Target, a bacterial SnoaL-like polyketide cyclase: MSNANNAAFVTPWKDLWNGDLAMTDKIIAKDFVAHAAPLTGSGSDVIRGREALNGWVSGIRSVIPDLTFTVEVGPITDADHLVVRWRAQGTYRGGLPGTGPESVGRKVNFTGTDTLRVADGMLAEYWANADSLLFFQQLGIKQLQ

Starting minibinder, 63 residues: SLLELIVEAFDEGNDEIAFLFVRAYMAQNGANFDEFKKDLKKVAGDDYESYEKAVEKLERQFQ

The predicted pose of the binder on its target:
Amino acid sequence: MSNANNAAFVTPWKDLWNGDLAMTDKIIAKDFVAHAAPLTGSGSDVIRGREALNGWVSGIRSVIPDLTFTVEVGPITDADHLVVRWRAQGTYRGGLPGTGPESVGRKVNFTGTDTLRVADGMLAEYWANADSLLFFQQLGIKQLQ
Amino acid sequence: SLLELIVEAFDEGNDEIAFLFVRAYMAQNGANFDEFKKDLKKVAGDDYESYEKAVEKLERQFQ
């Protein structure tokens, strides 16, 4: 099946990360796989399934409750993949491993790139990359850990 | 369940993902960390002992 309009996934994908967790049932495959890029530089791992994705999104939003994602570049599409460069802004409320109380209340404004694979009309796979160095610099962190 | 996902993150040694899932669990259930531990113990049963060190390490992030 051709999915020539894979670019249309960008808006609901952005809406999900901006807090619309109900979007997961609409656009995310049951066998979804995410290749997570940790913000704090501690380990990366594969996250599987809809519930895990919602947990990840809501977890991030619990430490940056006013987090807002916007699209800067893209979507760029090729075959069953799409790529989008985003910007994330918000106010850090603390709690991530490797950060301390001095980071609380600081503004963040950092970027990343999402690579997504579409299968059977749903988002099936996600490769996450975020500018963690910029994120840490904005939080006043001089050393990771 | 989210509790099962937390166990998986512990098994894989992914500290950030485990933390984020615990935050999500606590927010979803209106629970504090002690209540999370109680609920995790119910789900894990005898296997809870194998996660105790991971739970203790993570608990420091909620102090």

The site centred on a helical stretch of the target from Glu51 to Val63, flanked by strand residues Val46 and Ile47 and by loops carrying Pro38 to Thr40 and Gly95 to Pro97. The binder initially faced it mainly with its second helix (Glu16, Phe19, Leu20, Phe21, Arg23, Ala24), while its first helix reached the target's Glu51 and Ala52. All structures and binding effects described here were computed, not measured.

Trial 1 was L2A+E12K+E16A, and computed binding went down sharply. No reliable pose emerged. The binder's Glu16 had rested on the target's Pro38 and Leu39 and hydrogen bonded to Leu39 and Thr40, which alanine's side chain cannot do. Any relief from removing Glu12's negative charge near the target's Asp45 did not rescue the combination.

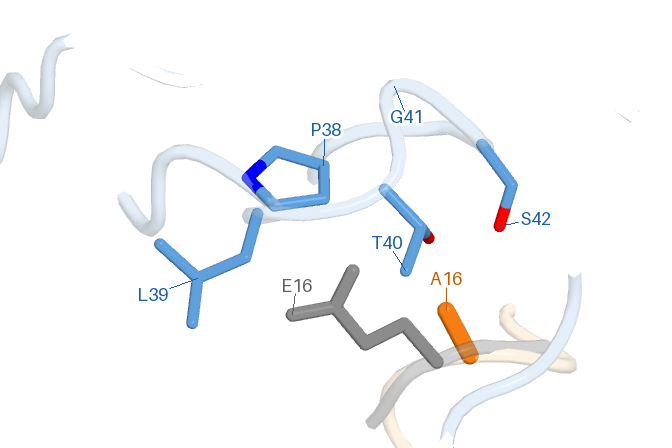
E16A overlaid on the earlier pose beside target Pro38, Leu39 and Thr40, with the old side chain gray, the new one orange and target residues blue. The close-ups each come from a single predicted structure, whose polar contacts are dashed; the text goes by what most predictions agree on, which may be fewer bonds.

With E12Q+L20D+F21K in trial 2, the modelled interface deteriorated badly, leaving the binder's placement uncertain. Leu20 had lain against the target's Gly59 and Ile60, and Phe21 against Ala52, Gly55 and Trp56. Charged groups are costly to bury on such a nonpolar surface, a plausible cause, though the swaps were not separated.

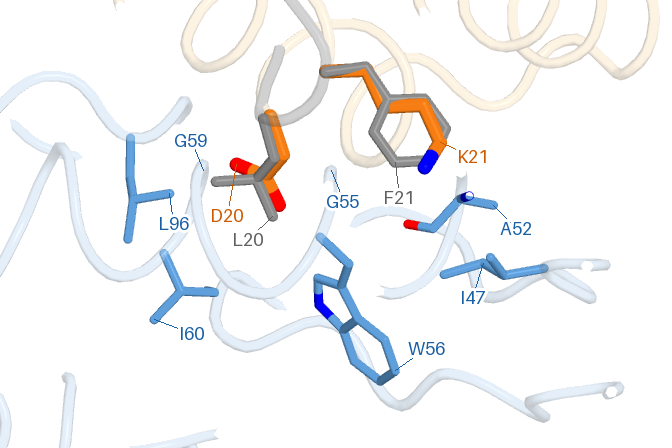
L20D and F21K overlaid on the earlier pose near target Ala52, Trp56, Gly59 and Ile60.

Trial 3 made E16D alone, and computed binding went down steeply. There was no dependable pose to inspect. Aspartate keeps the charge but is one methylene shorter, so the binder probably needed glutamate's reach to both touch and hydrogen bond with the target's Pro38 to Thr40 loop.

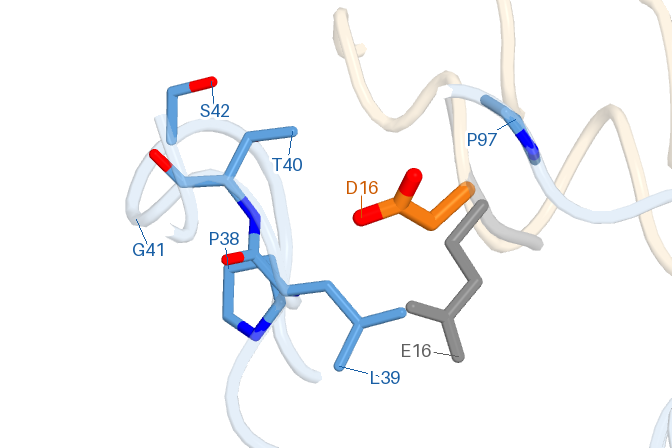
E16D beside target Pro38, Leu39 and Thr40.

L2T+N14P+I17L, in trial 4, made the modelled interface deteriorate severely. The binder's Leu2 had bonded to the target's Glu51 through its backbone, Asn14 had touched Asp45, and Ile17 had only grazed Ile47 and Trp56. Proline might have distorted the loop before the second helix, but without a credible pose the cause stayed open.

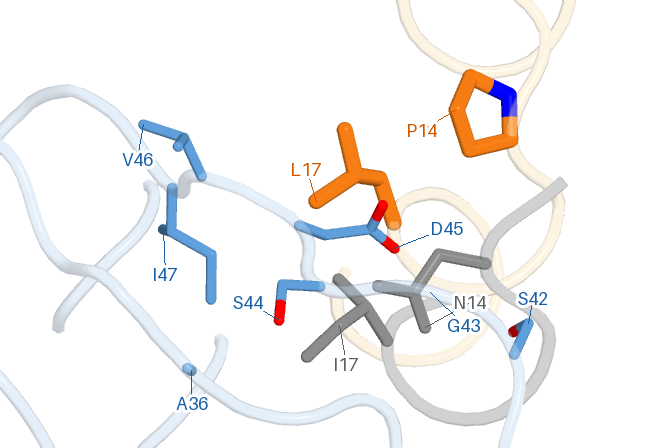
I17L and N14P near target Ser44, Asp45, Val46 and Ile47.

In trial 5, S1D+E12M+L20V, computed binding went down, and the pose was again unresolved. Aspartate added a negative charge where the binder's Ser1 had met the target's Glu51, and valine offered less reach than leucine toward Gly59 and Ile60. Either could have contributed.

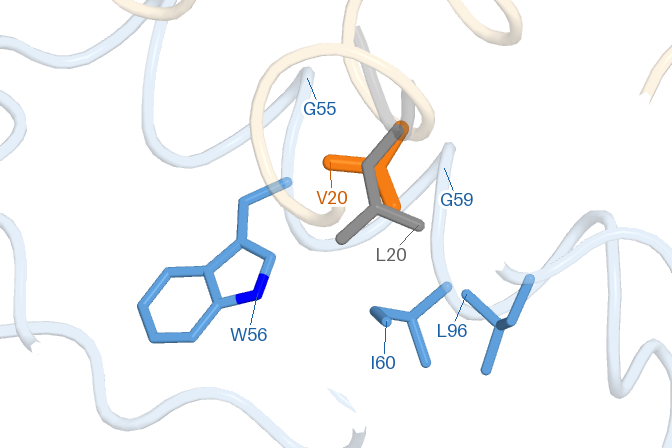
L20V facing target Trp56, Gly59 and Ile60.

Trial 6 combined L2Y+L5M+E16R, and the modelled interface deteriorated greatly, with no trustworthy placement. Arginine cannot accept hydrogen bonds as the binder's Glu16 could at the target's Leu39 and Thr40. The swaps at Leu2 and Leu5, both next to the target's Glu51, prevented a firm attribution.

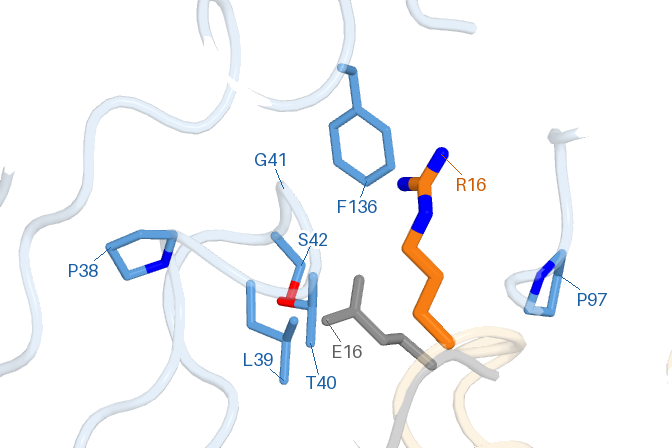
E16R near target Pro38, Leu39, Thr40 and Pro97.

After I17Y+R23E+A24I in trial 7, computed binding went far down. No convincing complex was predicted. The binder's Arg23 had hydrogen bonded to the target's Ser62, and Ala24 had sat close against Gly55. Reversing that charge while enlarging positions 17 and 24 could have both broken bonds and crowded the helix.

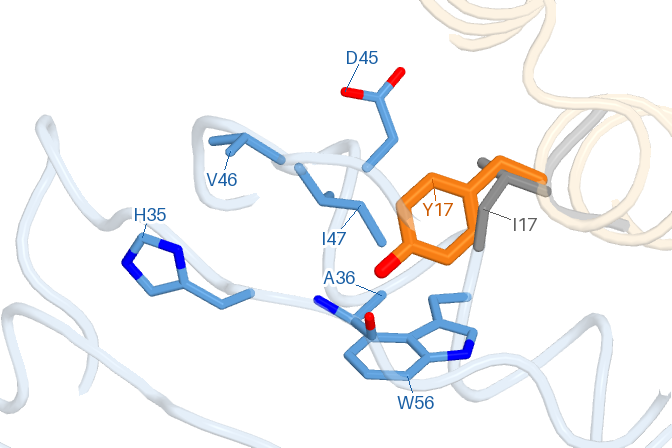
I17Y overlaid on the earlier pose near target Asp45, Ile47 and Trp56.

Trial 8 was E16M+L20Y+Q61K, and the modelled interface deteriorated. The binder's Tyr20 kept leucine's contacts and added the target's Trp56 and Leu96, while Lys61 touched Pro97 as glutamine had. Met16, however, left the Pro38 to Thr40 loop for Pro97. Losing that attachment may have outweighed the ring's broader packing.

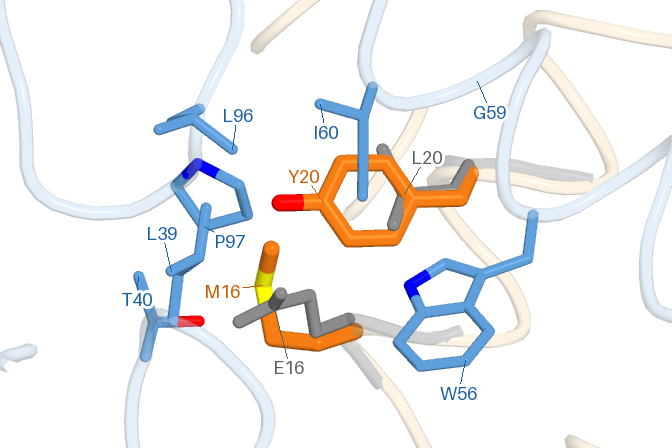
L20Y and E16M among target Leu39, Trp56, Ile60, Leu96 and Pro97.

For F19L alone, trial 9, computed binding went down. The binder's Phe19 had spanned the target's Val63, Gly95, Leu96 and Pro97, whereas leucine reached only Leu96 and Pro97. The binder's Arg23 also moved against Gly95 and lost its hydrogen bonds to Ser62. The larger ring apparently covered this edge better and may have helped position the arginine.

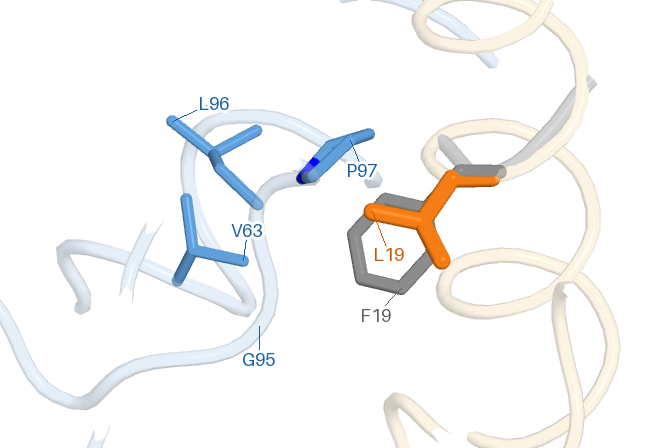
F19L beside target Val63, Gly95, Leu96 and Pro97.

The single swap E16P in trial 10 made the modelled interface deteriorate. Proline only brushed the target's Thr40, giving up glutamate's packing and hydrogen bonds, and the binder's Arg23 lost its bond to the Ser62 backbone. The contacts did not explain why proline cost less than aspartate had.

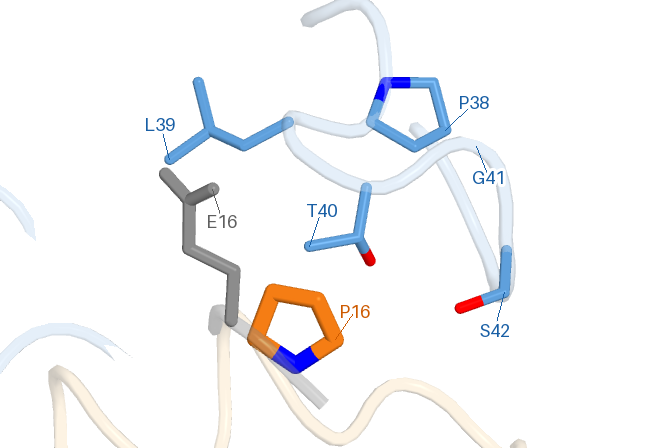
E16P next to target Pro38, Leu39 and Thr40.

Trial 11 introduced E12I+F21L+R23I, and computed binding went down heavily. The binder had no well-defined pose. Leucine lacks the flat face that Phe21 had laid over the target's Gly55 and Trp56, and isoleucine cannot reproduce Arg23's hydrogen bonds to Ser62. Simply making the binder more hydrophobic did not help.

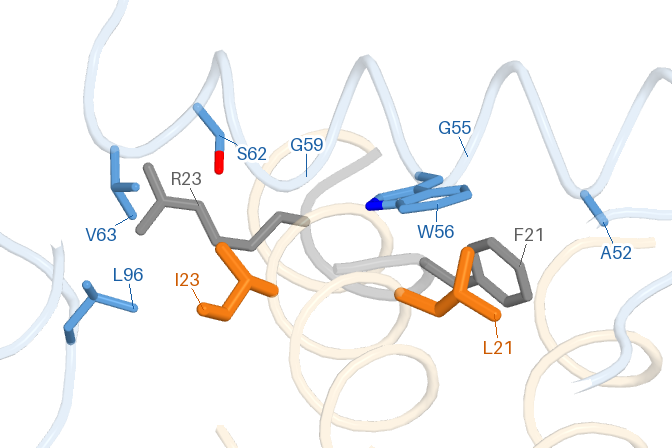
R23I and F21L near target Ala52, Gly55, Trp56 and Ser62.

With L20W+F21Y+Q61M in trial 12, computed binding stayed about level. The binder's Trp20 extended leucine's contacts to the target's Leu39, Trp56, Val63 and Leu96, while Tyr21 and Met61 kept their predecessors' partners. Meanwhile the binder's Phe19 lost Val63 and Gly95, Arg23 lost its bond to the Ser62 backbone, and Glu16 came near the like-charged target Asp45. Gains and losses may have cancelled, and the start remained the working design.

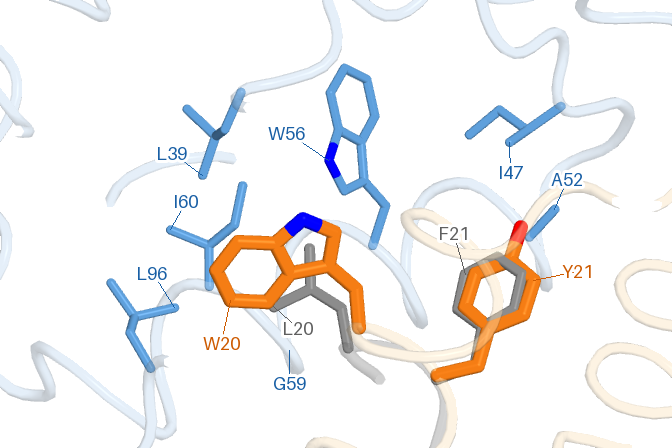
L20W and F21Y against target Leu39, Ala52, Trp56, Ile60 and Leu96.

Trial 13 was L20Q, and the modelled interface deteriorated drastically. No pose could be trusted. This swap placed a polar amide where the binder's leucine had covered the target's Gly59 and Ile60, suggesting that the patch needed a nonpolar partner.

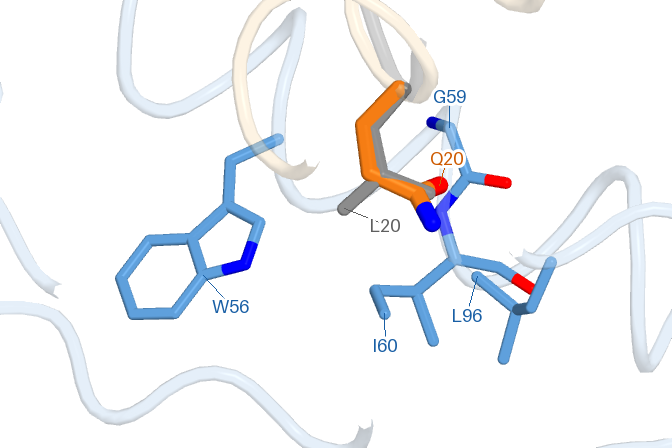
L20Q overlaid on the earlier pose near target Trp56, Gly59, Ile60 and Leu96.

Q63N, in trial 14, left computed binding essentially unchanged and was not kept. Neither amide at the binder's C terminus made lasting contact with the target.

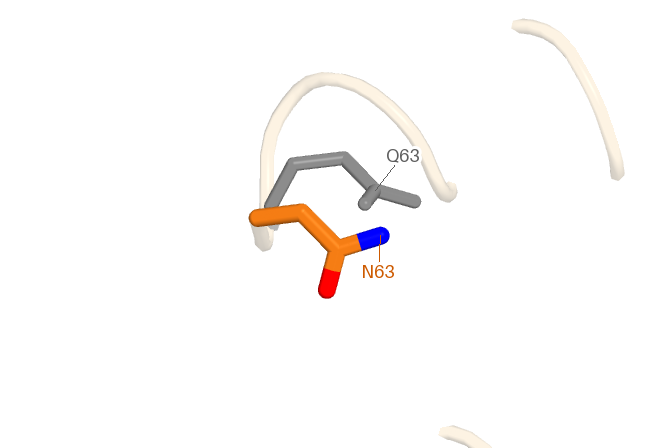
Q63N, with no target residue close enough to be drawn.

Trial 15 made L20W alone, and computed binding went up substantially. This became the working design. Where leucine had touched the target's Gly59 and Ile60, the indole also reached Leu39, Trp56, Val63 and Leu96, probably filling the hydrophobic space between the target's helix and loops. The binder's Asn14 gained a hydrogen bond to the target's Val46 backbone, although Phe19 and Arg23 lost the same contacts as in trial 12.

Because tryptophan had the same partners in both trials, F21Y, Q61M or the pair had evidently cancelled its benefit earlier. A favourable swap can be hidden by its companions.

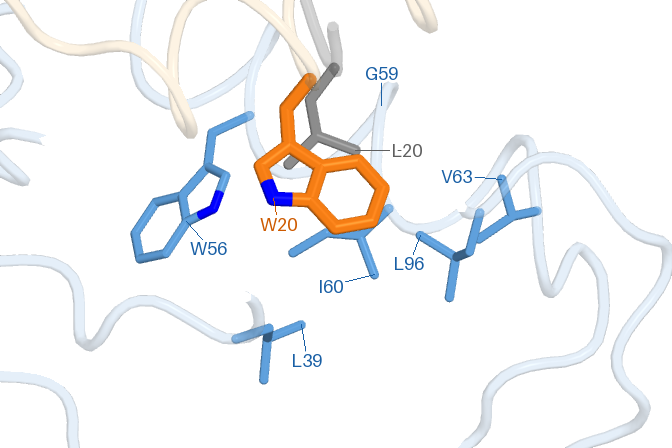
L20W among target Leu39, Trp56, Gly59, Ile60, Val63 and Leu96.

Trial 16 added E4R+I17M+S50K, and the modelled interface improved, so all three were carried into the working design. The binder's Arg4 formed a salt bridge with the target's Glu51, where glutamate had made no steady contact. Met17 kept the packing on Ile47 and Trp56 that Ile17 had by then, but left Asp45, and Lys50 stayed off the interface. The binder's Asn14 gained a bond to the target's Ser44 backbone, while Glu16 lost its bond to the Thr40 backbone. The salt bridge was an appealing explanation, but was never tested alone.

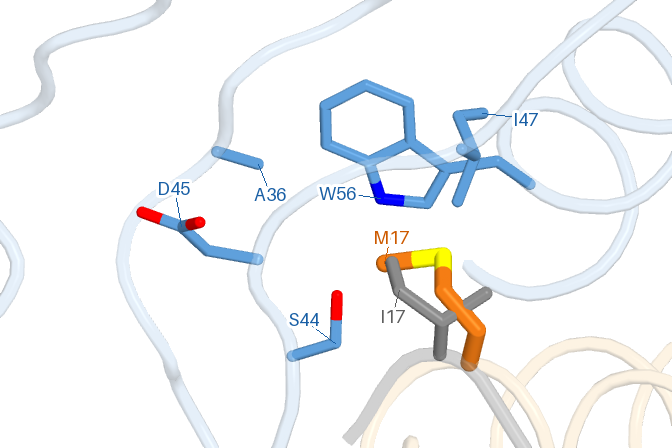
I17M near target Asp45, Ile47 and Trp56.

With R4Q+L5F+E16V in trial 17, computed binding went down sharply, and no reliable pose remained. Glutamine removed the charge paired with the target's Glu51, phenylalanine added bulk against Glu51 and Ala52, and valine could not match Glu16's hydrogen bond to the Leu39 backbone. Their separate costs were unknown.

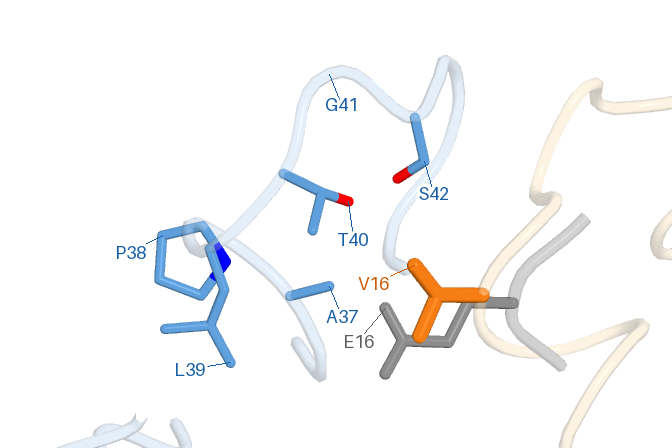
E16V beside target Pro38, Leu39 and Thr40.

The best design overall came from trial 16 and carried E4R+I17M+L20W+S50K. Its predicted binding was far better than the start's, with a confidently modelled interface: SLLRLIVEAFDEGNDEMAFWFVRAYMAQNGANFDEFKKDLKKVAGDDYEKYEKAVEKLERQFQ

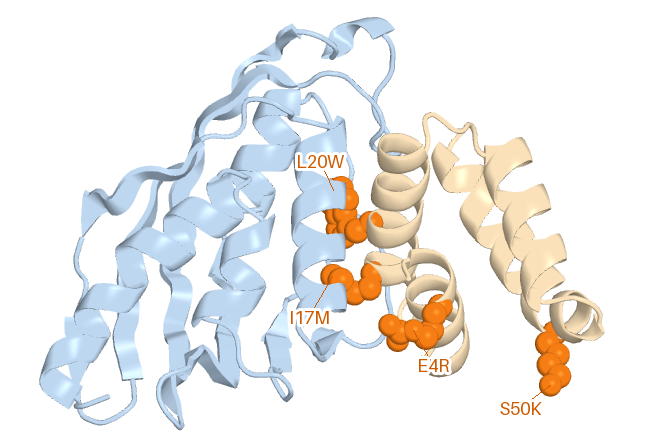
The whole final complex, with the target pale blue, the binder pale orange and side chains that differ from the start as orange spheres.

For this target, the predictions favoured a binder helix with tryptophan at position 20, covering the target's Trp56, Gly59, Ile60, Val63 and Leu96. They supported phenylalanine at 19 against Leu96 and Pro97 and, less directly, at 21 over Ala52 and Gly55. Binder position 16 was best left as glutamate beside the target's Pro38 and Leu39, since every variant that replaced it fared worse.

Around that core, with evidence only from combined swaps, the models favoured binder Arg4 opposite the target's Glu51, Leu5 on Ala52, Asn14 bonding to the Ser44 and Val46 backbone, and Met17 on Ile47 and Trp56. They also retained a small Ala24 and Arg23, which ended up bonded to the target's Gly95 backbone. They argued against polar or charged residues at 20, shortening Glu16, trading Phe19 for leucine, and adding F21Y+Q61M alongside the tryptophan.